# Side-chain replacements in a minibinder for RecR

The target is the bacterial recombination protein RecR.

Target sequence: MNAYPQSIIKLMNEFGKMPGIGQKTAERLACYILKQPVEEAMQLAYAIRDVKKFIKTCSICFNVSEKDPCHICSNTQRDNSVICVIEQLADLLTIEKTGKYNGLYHVLQGHISPLDGISPESLTIEGLLQRVKSNHVEEVILATNLNMEGDATALYIHKQLHSLGVRVTRLARGLPTGSYLEYANTAIVSDAISGRNEMRSS

Starting binder: SSTPYLEFWLDFGYNRGREAYREWKANRGTPAGERYARELLRYYDFFRRVFAMKRKETDDQELIREYRRKLDELERFAREVRQ

A model of the two together, with the target as the first chain:
Amino acid sequence: MNAYPQSIIKLMNEFGKMPGIGQKTAERLACYILKQPVEEAMQLAYAIRDVKKFIKTCSICFNVSEKDPCHICSNTQRDNSVICVIEQLADLLTIEKTGKYNGLYHVLQGHISPLDGISPESLTIEGLLQRVKSNHVEEVILATNLNMEGDATALYIHKQLHSLGVRVTRLARGLPTGSYLEYANTAIVSDAISGRNEMRSS
Amino acid sequence: SSTPYLEFWLDFGYNRGREAYREWKANRGTPAGERYARELLRYYDFFRRVFAMKRKETDDQELIREYRRKLDELERFAREVRQ
């Protein structure tokens, strides 16, 4: 550490603040930057600047966007009677890639966690409740992650929506499309069997 | 919203723990059963830690006794799945 010039030490320290980046990785990243031509190194600085300068939060759905309202909320071709509730931007992108969803979103910006001190008030849940109260929302899809925190967050939101009379649904568990039972995780198959649906017949 | 909030989590953890135990019993000796055992242990640990938080914020002895009984039940389930 003391063998490096102070500007390199500062850069290493800044990289080391990032989640998942330890001291060894921070040193390698700093040395990578040091070896680049100044023009190439400055591209990273400009990207950081531009993110901080242009990114804002959509006032309707709390999506990360350069425009407000975001391009999804401002798209009149979308079904504004359905809201898909998600924890973060990455979830939105995953659902959009399917091409199967044409409703709107609501980004919670996290999940509730009493052990981590994350209460419902620190999330965008109140904004969701006001959207449902103020609009003709027919369905709220609770698309938080299928784990303990996501299920608890979904249950909490469901309880808050109960008095509003909106249809509330939860993502289904099941076998991935194109999978073979032989290779499927046993817990996934168990969930699929438990959640089986009756086939319609006439 | 501190008191109702922790009770929500306690009820969530207890109900999920009981469900995981029931599924473990139905799937004993299979990989699915092993997953449910791990889920039960997670919900037991979660319930125990949230109960400790709740005990520090309330003097309601009837409420504490009610959740203590639920904790004791989850603890029995946890010991059983570890065998």

All structures and binding outcomes here are predicted by computation, not measured in a laboratory.

## Trial 1

Q: What does Y5W+R35K, in the binder's first and second helices, do to the starting design, our first parent?

A: Predicted binding is essentially unchanged, so the parent stays. Tryptophan keeps Y5's packing on target P114, S119 and P120 and adds I112 and S113, but loses the hydrogen bond to the I118 backbone. Lysine still touches target A187 but lacks R35's salt bridge to D191. Extra packing may offset the polar losses.

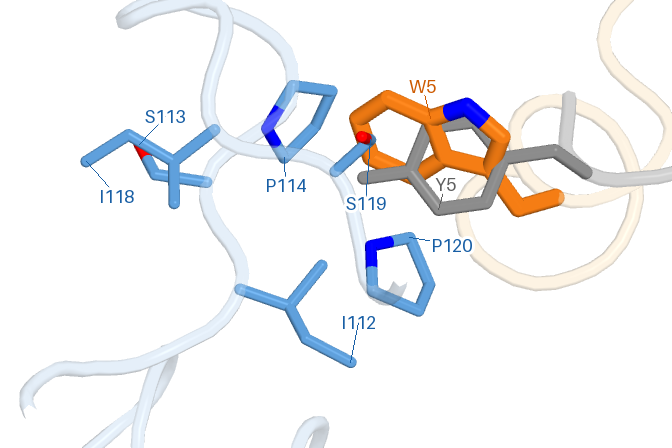
Y5W near target P114, I118 and P120, with the old side chain gray, the new one orange and target residues blue. In every panel, a dashed line is a polar contact in that particular model; the description keeps to bonds found in a majority of the models.

## Trial 2

Q: How does Y5W fare alone?

A: It roughly matches the parent in silico and is not kept. The larger ring trades the bond to target I118 for packing on I112, while binder M53 settles against target P114. Since the outcome is similar with or without R35K, that replacement appears to matter little here.

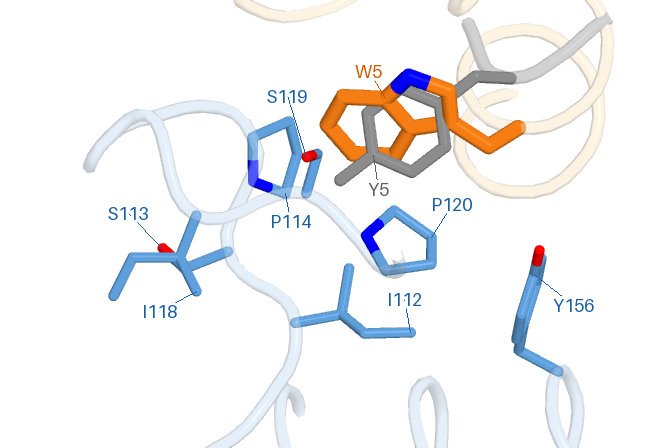
Y5W among target I112, P114, I118 and P120.

## Trial 3

Q: What happens with Y5L+F8W, both in helix 1?

A: Predicted binding is reduced, and the parent stays. The variant cannot be placed reliably, so its contacts are unknown. Leucine cannot make Y5's hydrogen bond, and tryptophan may crowd F8's place against target L155, Y156 and K159. Either could be responsible.

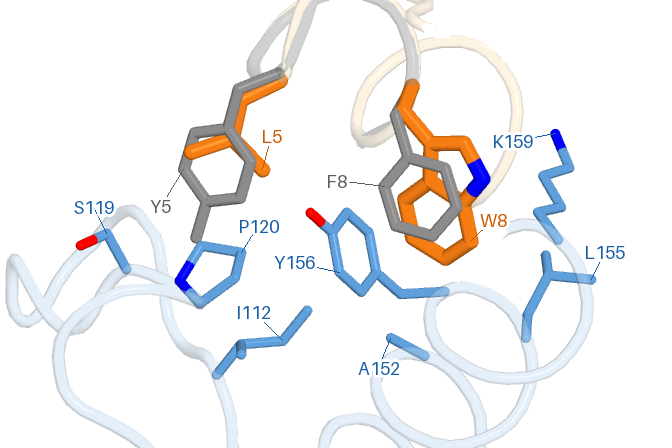
Y5L+F8W laid onto the parent's pose, near target P120, L155, Y156 and K159.

## Trial 4

Q: Is Y5E+F12Y, also in helix 1, expected to help or hurt?

A: The pair is expected to hurt and is dropped, with no dependable bound structure to inspect. Glutamate puts a charge where a ring lies against two target prolines. Tyrosine adds a hydroxyl where F12 meets target M148, D151 and A152. Burying either polar group could be costly.

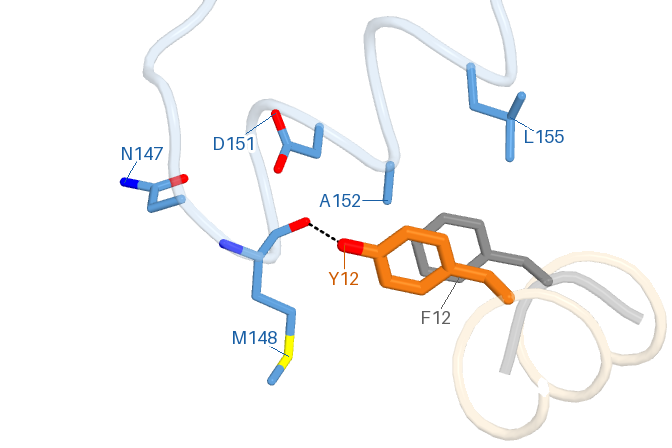
F12Y beside target M148, D151 and A152.

## Trial 5

Q: What follows from R49V in helix 2?

A: The variant underperforms in silico and is set aside. In the parent, R49 rests against target L115, a reminder that arginine's long stem can serve as a nonpolar surface. Valine may be too short to reach, though the variant's placement is too uncertain to tell.

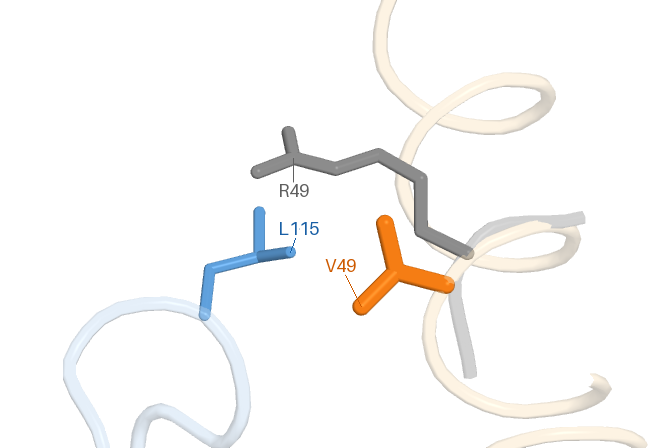
R49V beside target L115.

## Trial 6

Q: What is the effect of T58S, in a binder loop?

A: Predicted binding stays about level, and the parent is retained. Neither threonine nor serine makes lasting contact with the target, so removing a methyl group plausibly leaves the interface alone.

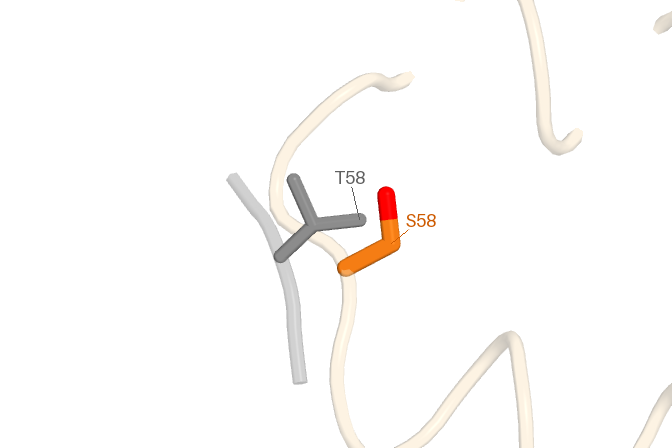
T58S, with no target residue near enough to draw.

## Trial 7

Q: How does F46L+V50M, one turn apart on helix 2, compare with the parent?

A: It performs about equally in silico and is not adopted. Leucine keeps F46's contacts with target L115 and M148 but gives up P114. Methionine packs against that proline, which V50 only grazes, and so may compensate. Binder Y36 also gains contact with target A187, and binder R42 forms a salt bridge with target E149.

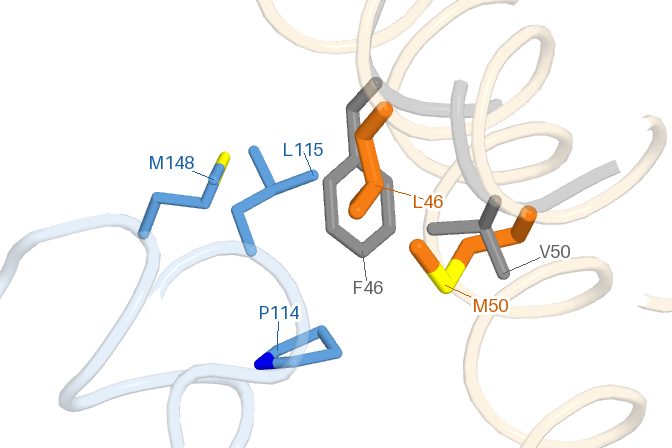
F46L+V50M with target P114, L115 and M148.

## Trial 8

Q: What about F46Y+M53V, on the same helix?

A: Predicted binding is reduced, so the parent stands. No trustworthy arrangement of the complex emerges. A hydroxyl may suit F46's nonpolar surroundings poorly, and valine shortens a side chain that only just reaches target P114 and L115. This trial cannot separate the two effects.

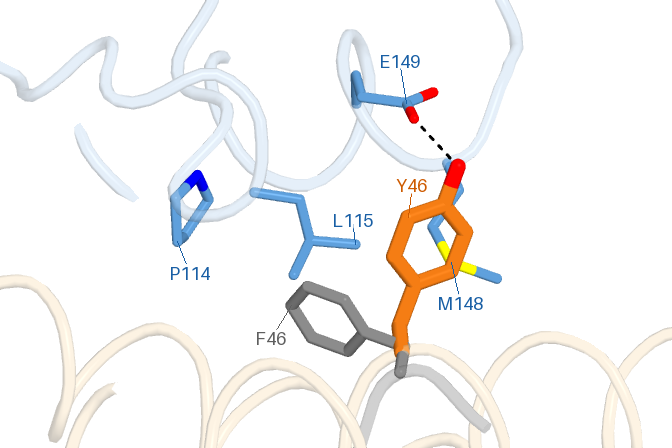
F46Y near target P114, L115, M148 and E149.

## Trial 9

Q: What comes of W9M+P31G, in helices 1 and 2?

A: The modelled interface improves greatly, and this variant becomes the parent. Methionine keeps W9's packing on target I112, P114 and A152 while releasing S113. Binder Y5 gains target I112, and binder M53 gains target P114. A slimmer, flexible side chain may let its neighbours settle closer. Binder position 31 only brushes target T186 either way, but removing proline could relax the backbone, so neither replacement can take sole credit.

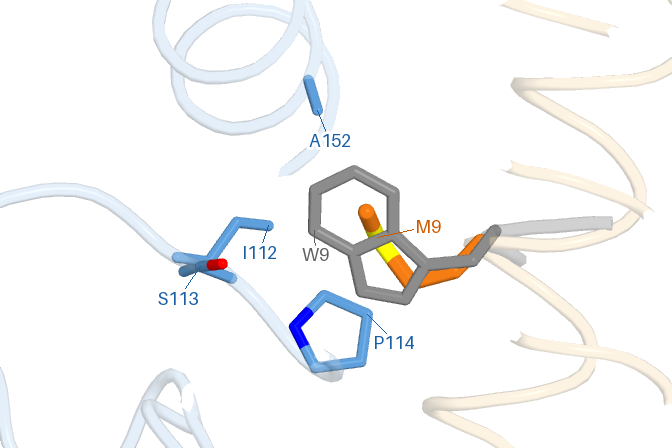
W9M among target I112, S113, P114 and A152.

## Trial 10

Q: How does this parent respond to F12Y alone?

A: The modelled interface deteriorates, and F12 stays. Tyrosine keeps target A152 and L155 and forms a hydrogen bond to the M148 backbone, but loses packing on D151. The new bond may not repay the cost of stripping water from the hydroxyl and making room for it.

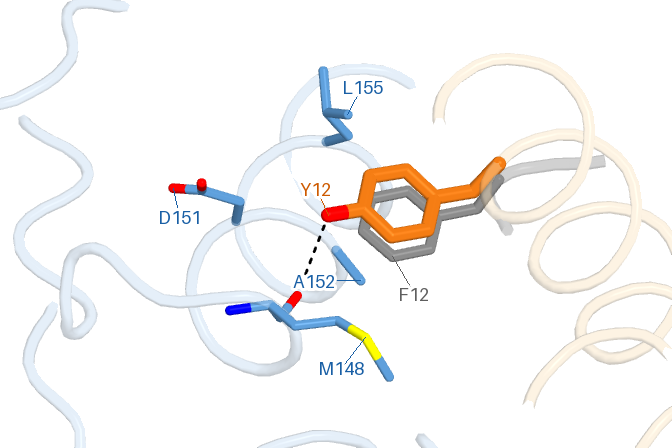
F12Y with target M148, D151, A152 and L155.

## Trial 11

Q: What does S2G do, in the loop at the binder's N-terminus?

A: Predicted binding is improved, making this the new parent. Neither serine nor glycine holds a steady contact with the target, although binder R35 gains a hydrogen bond to the backbone of target A187. The local contacts do not explain the result.

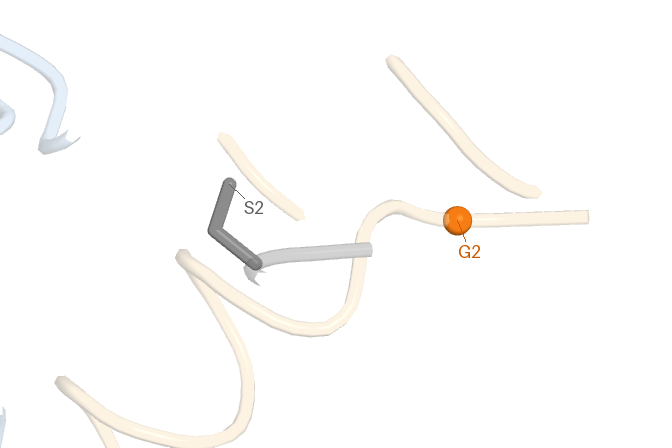
S2G, with the old binder laid onto the new pose and no target residue close enough to draw.

## Trial 12

Q: With G2 in place, how does F12Y fare?

A: It underperforms by a wide margin in silico and is discarded. Tyrosine again bonds to the backbone of target M148. However, binder Y5 loses its hydrogen bonds to the target backbone at S113 and I118, and binder R16 stops packing on target D151. Binder L6 and V50 gain contact with target P114, which apparently cannot make up for the wider disturbance.

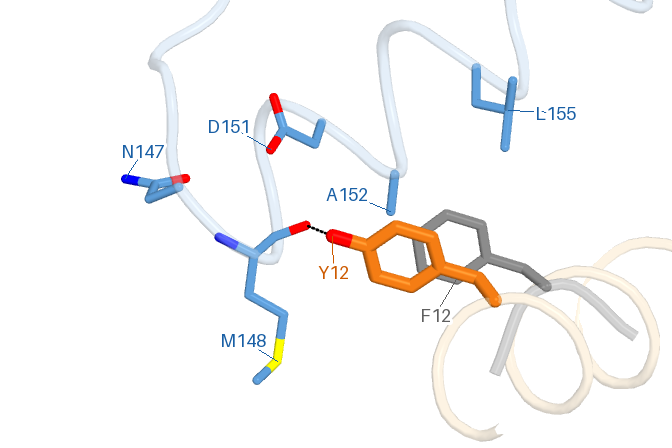
F12Y near target N147, M148, D151 and L155.

## Trial 13

Q: And the combination Y5W+F12Y?

A: This pair is expected to hurt, and the parent remains. Y12 still bonds to target M148, while W5 lacks both of Y5's backbone bonds. Binder R16 loses its packing and salt bridge with target D151, and binder R35 loses its bond to target A187. These losses seem to outweigh new packing on target P114 and T186.

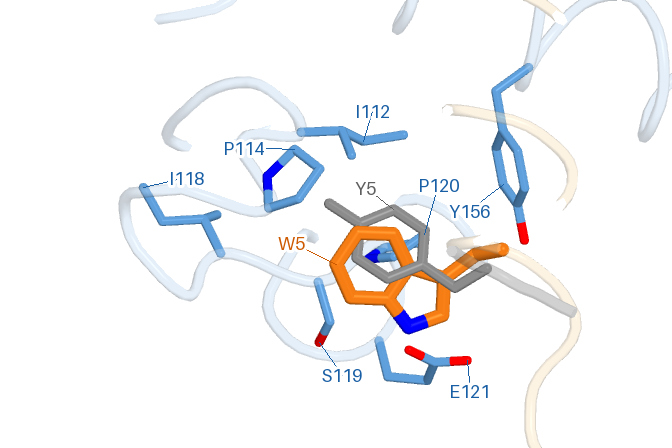
Y5W beside target I112, P114, I118 and P120.

## Trial 14

Q: What does F46Y do by itself?

A: Predicted binding is sharply reduced, so F46 stays. Phenylalanine touches target P114, L115 and M148, whereas tyrosine retains only M148. Since leucine is tolerated here alongside V50M, the likely problem is a polar hydroxyl on a nonpolar patch.

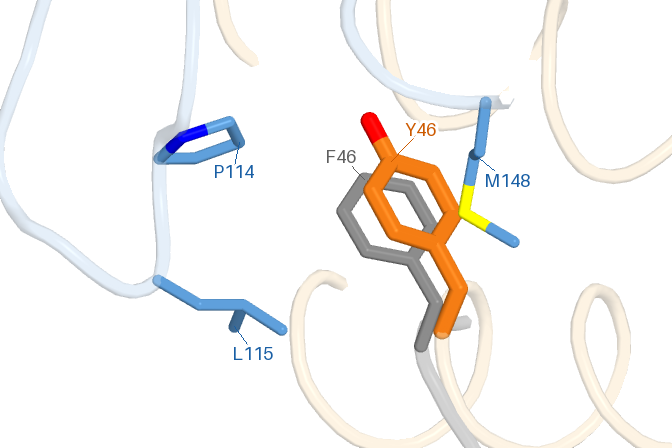
F46Y with target P114, L115 and M148.

## Trial 15

Q: What is the effect of M9R in helix 1?

A: The modelled interface deteriorates severely, and M9 is retained. Arginine touches target P114 and bonds to its backbone, but abandons I112 and A152. The binder shifts, with Y5 moving from target P114 to Y156 and F12 leaving target D151. This largely nonpolar site probably cannot accommodate a long, charged side chain.

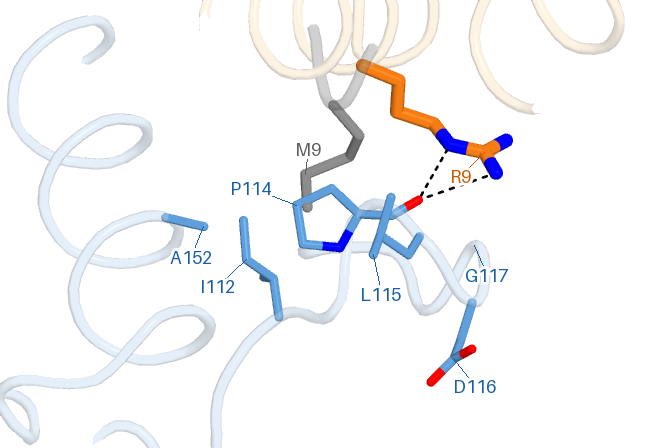
M9R near target I112, P114, D116 and A152.

## Trial 16

Q: How does M53I in helix 2 compare?

A: It underperforms the parent in silico and is not kept. Methionine spans target P114 and L115, but the shorter, branched isoleucine reaches only L115. Binder V50 picks up target P114, yet binder Y5 and R35 lose their bonds to target S113 and A187, respectively. Reach and flexibility seem to matter here.

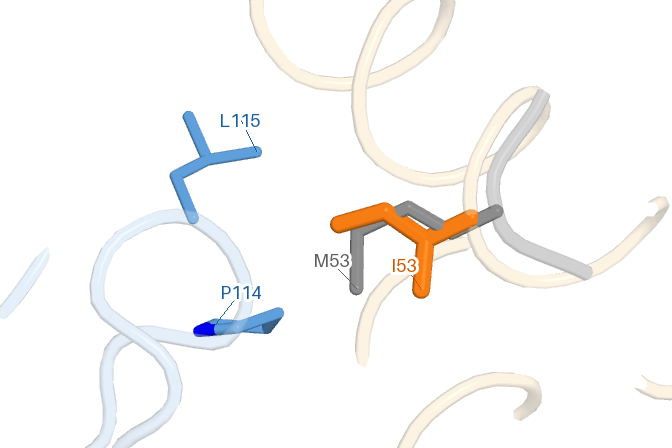
M53I beside target P114 and L115.

## What RecR wants from a binder

The best design carries S2G+W9M+P31G. It far outperforms the starting binder in silico, and its interface is predicted with confidence.

Final binder: SGTPYLEFMLDFGYNRGREAYREWKANRGTGAGERYARELLRYYDFFRRVFAMKRKETDDQELIREYRRKLDELERFAREVRQ

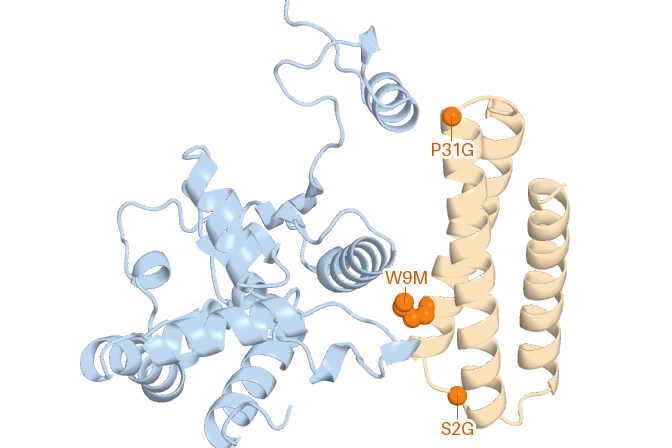
The whole final complex, with the target pale blue, the binder pale orange and the side chains changed by S2G+W9M+P31G as orange spheres.

On binder helix 1, the predictions favor tyrosine at position 5, which both packs against the target stretch from I112 to P120 and bonds to its backbone. They favor flexible, nonpolar methionine at 9, tested together with G31, and phenylalanine at 12 against target D151, A152 and L155. Aromatic F8 covers target L155, Y156 and K159, while positively charged R16 pairs with target D151.

On binder helix 2, the favored design sets nonpolar F46, V50 and M53, plus the long R49, against the target's P114–L115 patch. Binder R42 and Y43 meet target M148. Binder R35 pairs with target D191, although that salt bridge appears dispensable in the starting design. Away from the contacts, G2 is favored for reasons that remain unclear.

The predictions argue against adding a hydroxyl at binder position 12 or 46, placing arginine at 9, or using shorter, branched side chains at 49 or 53. They favor preserving the existing fit over gaining a hydrogen bond that disturbs it.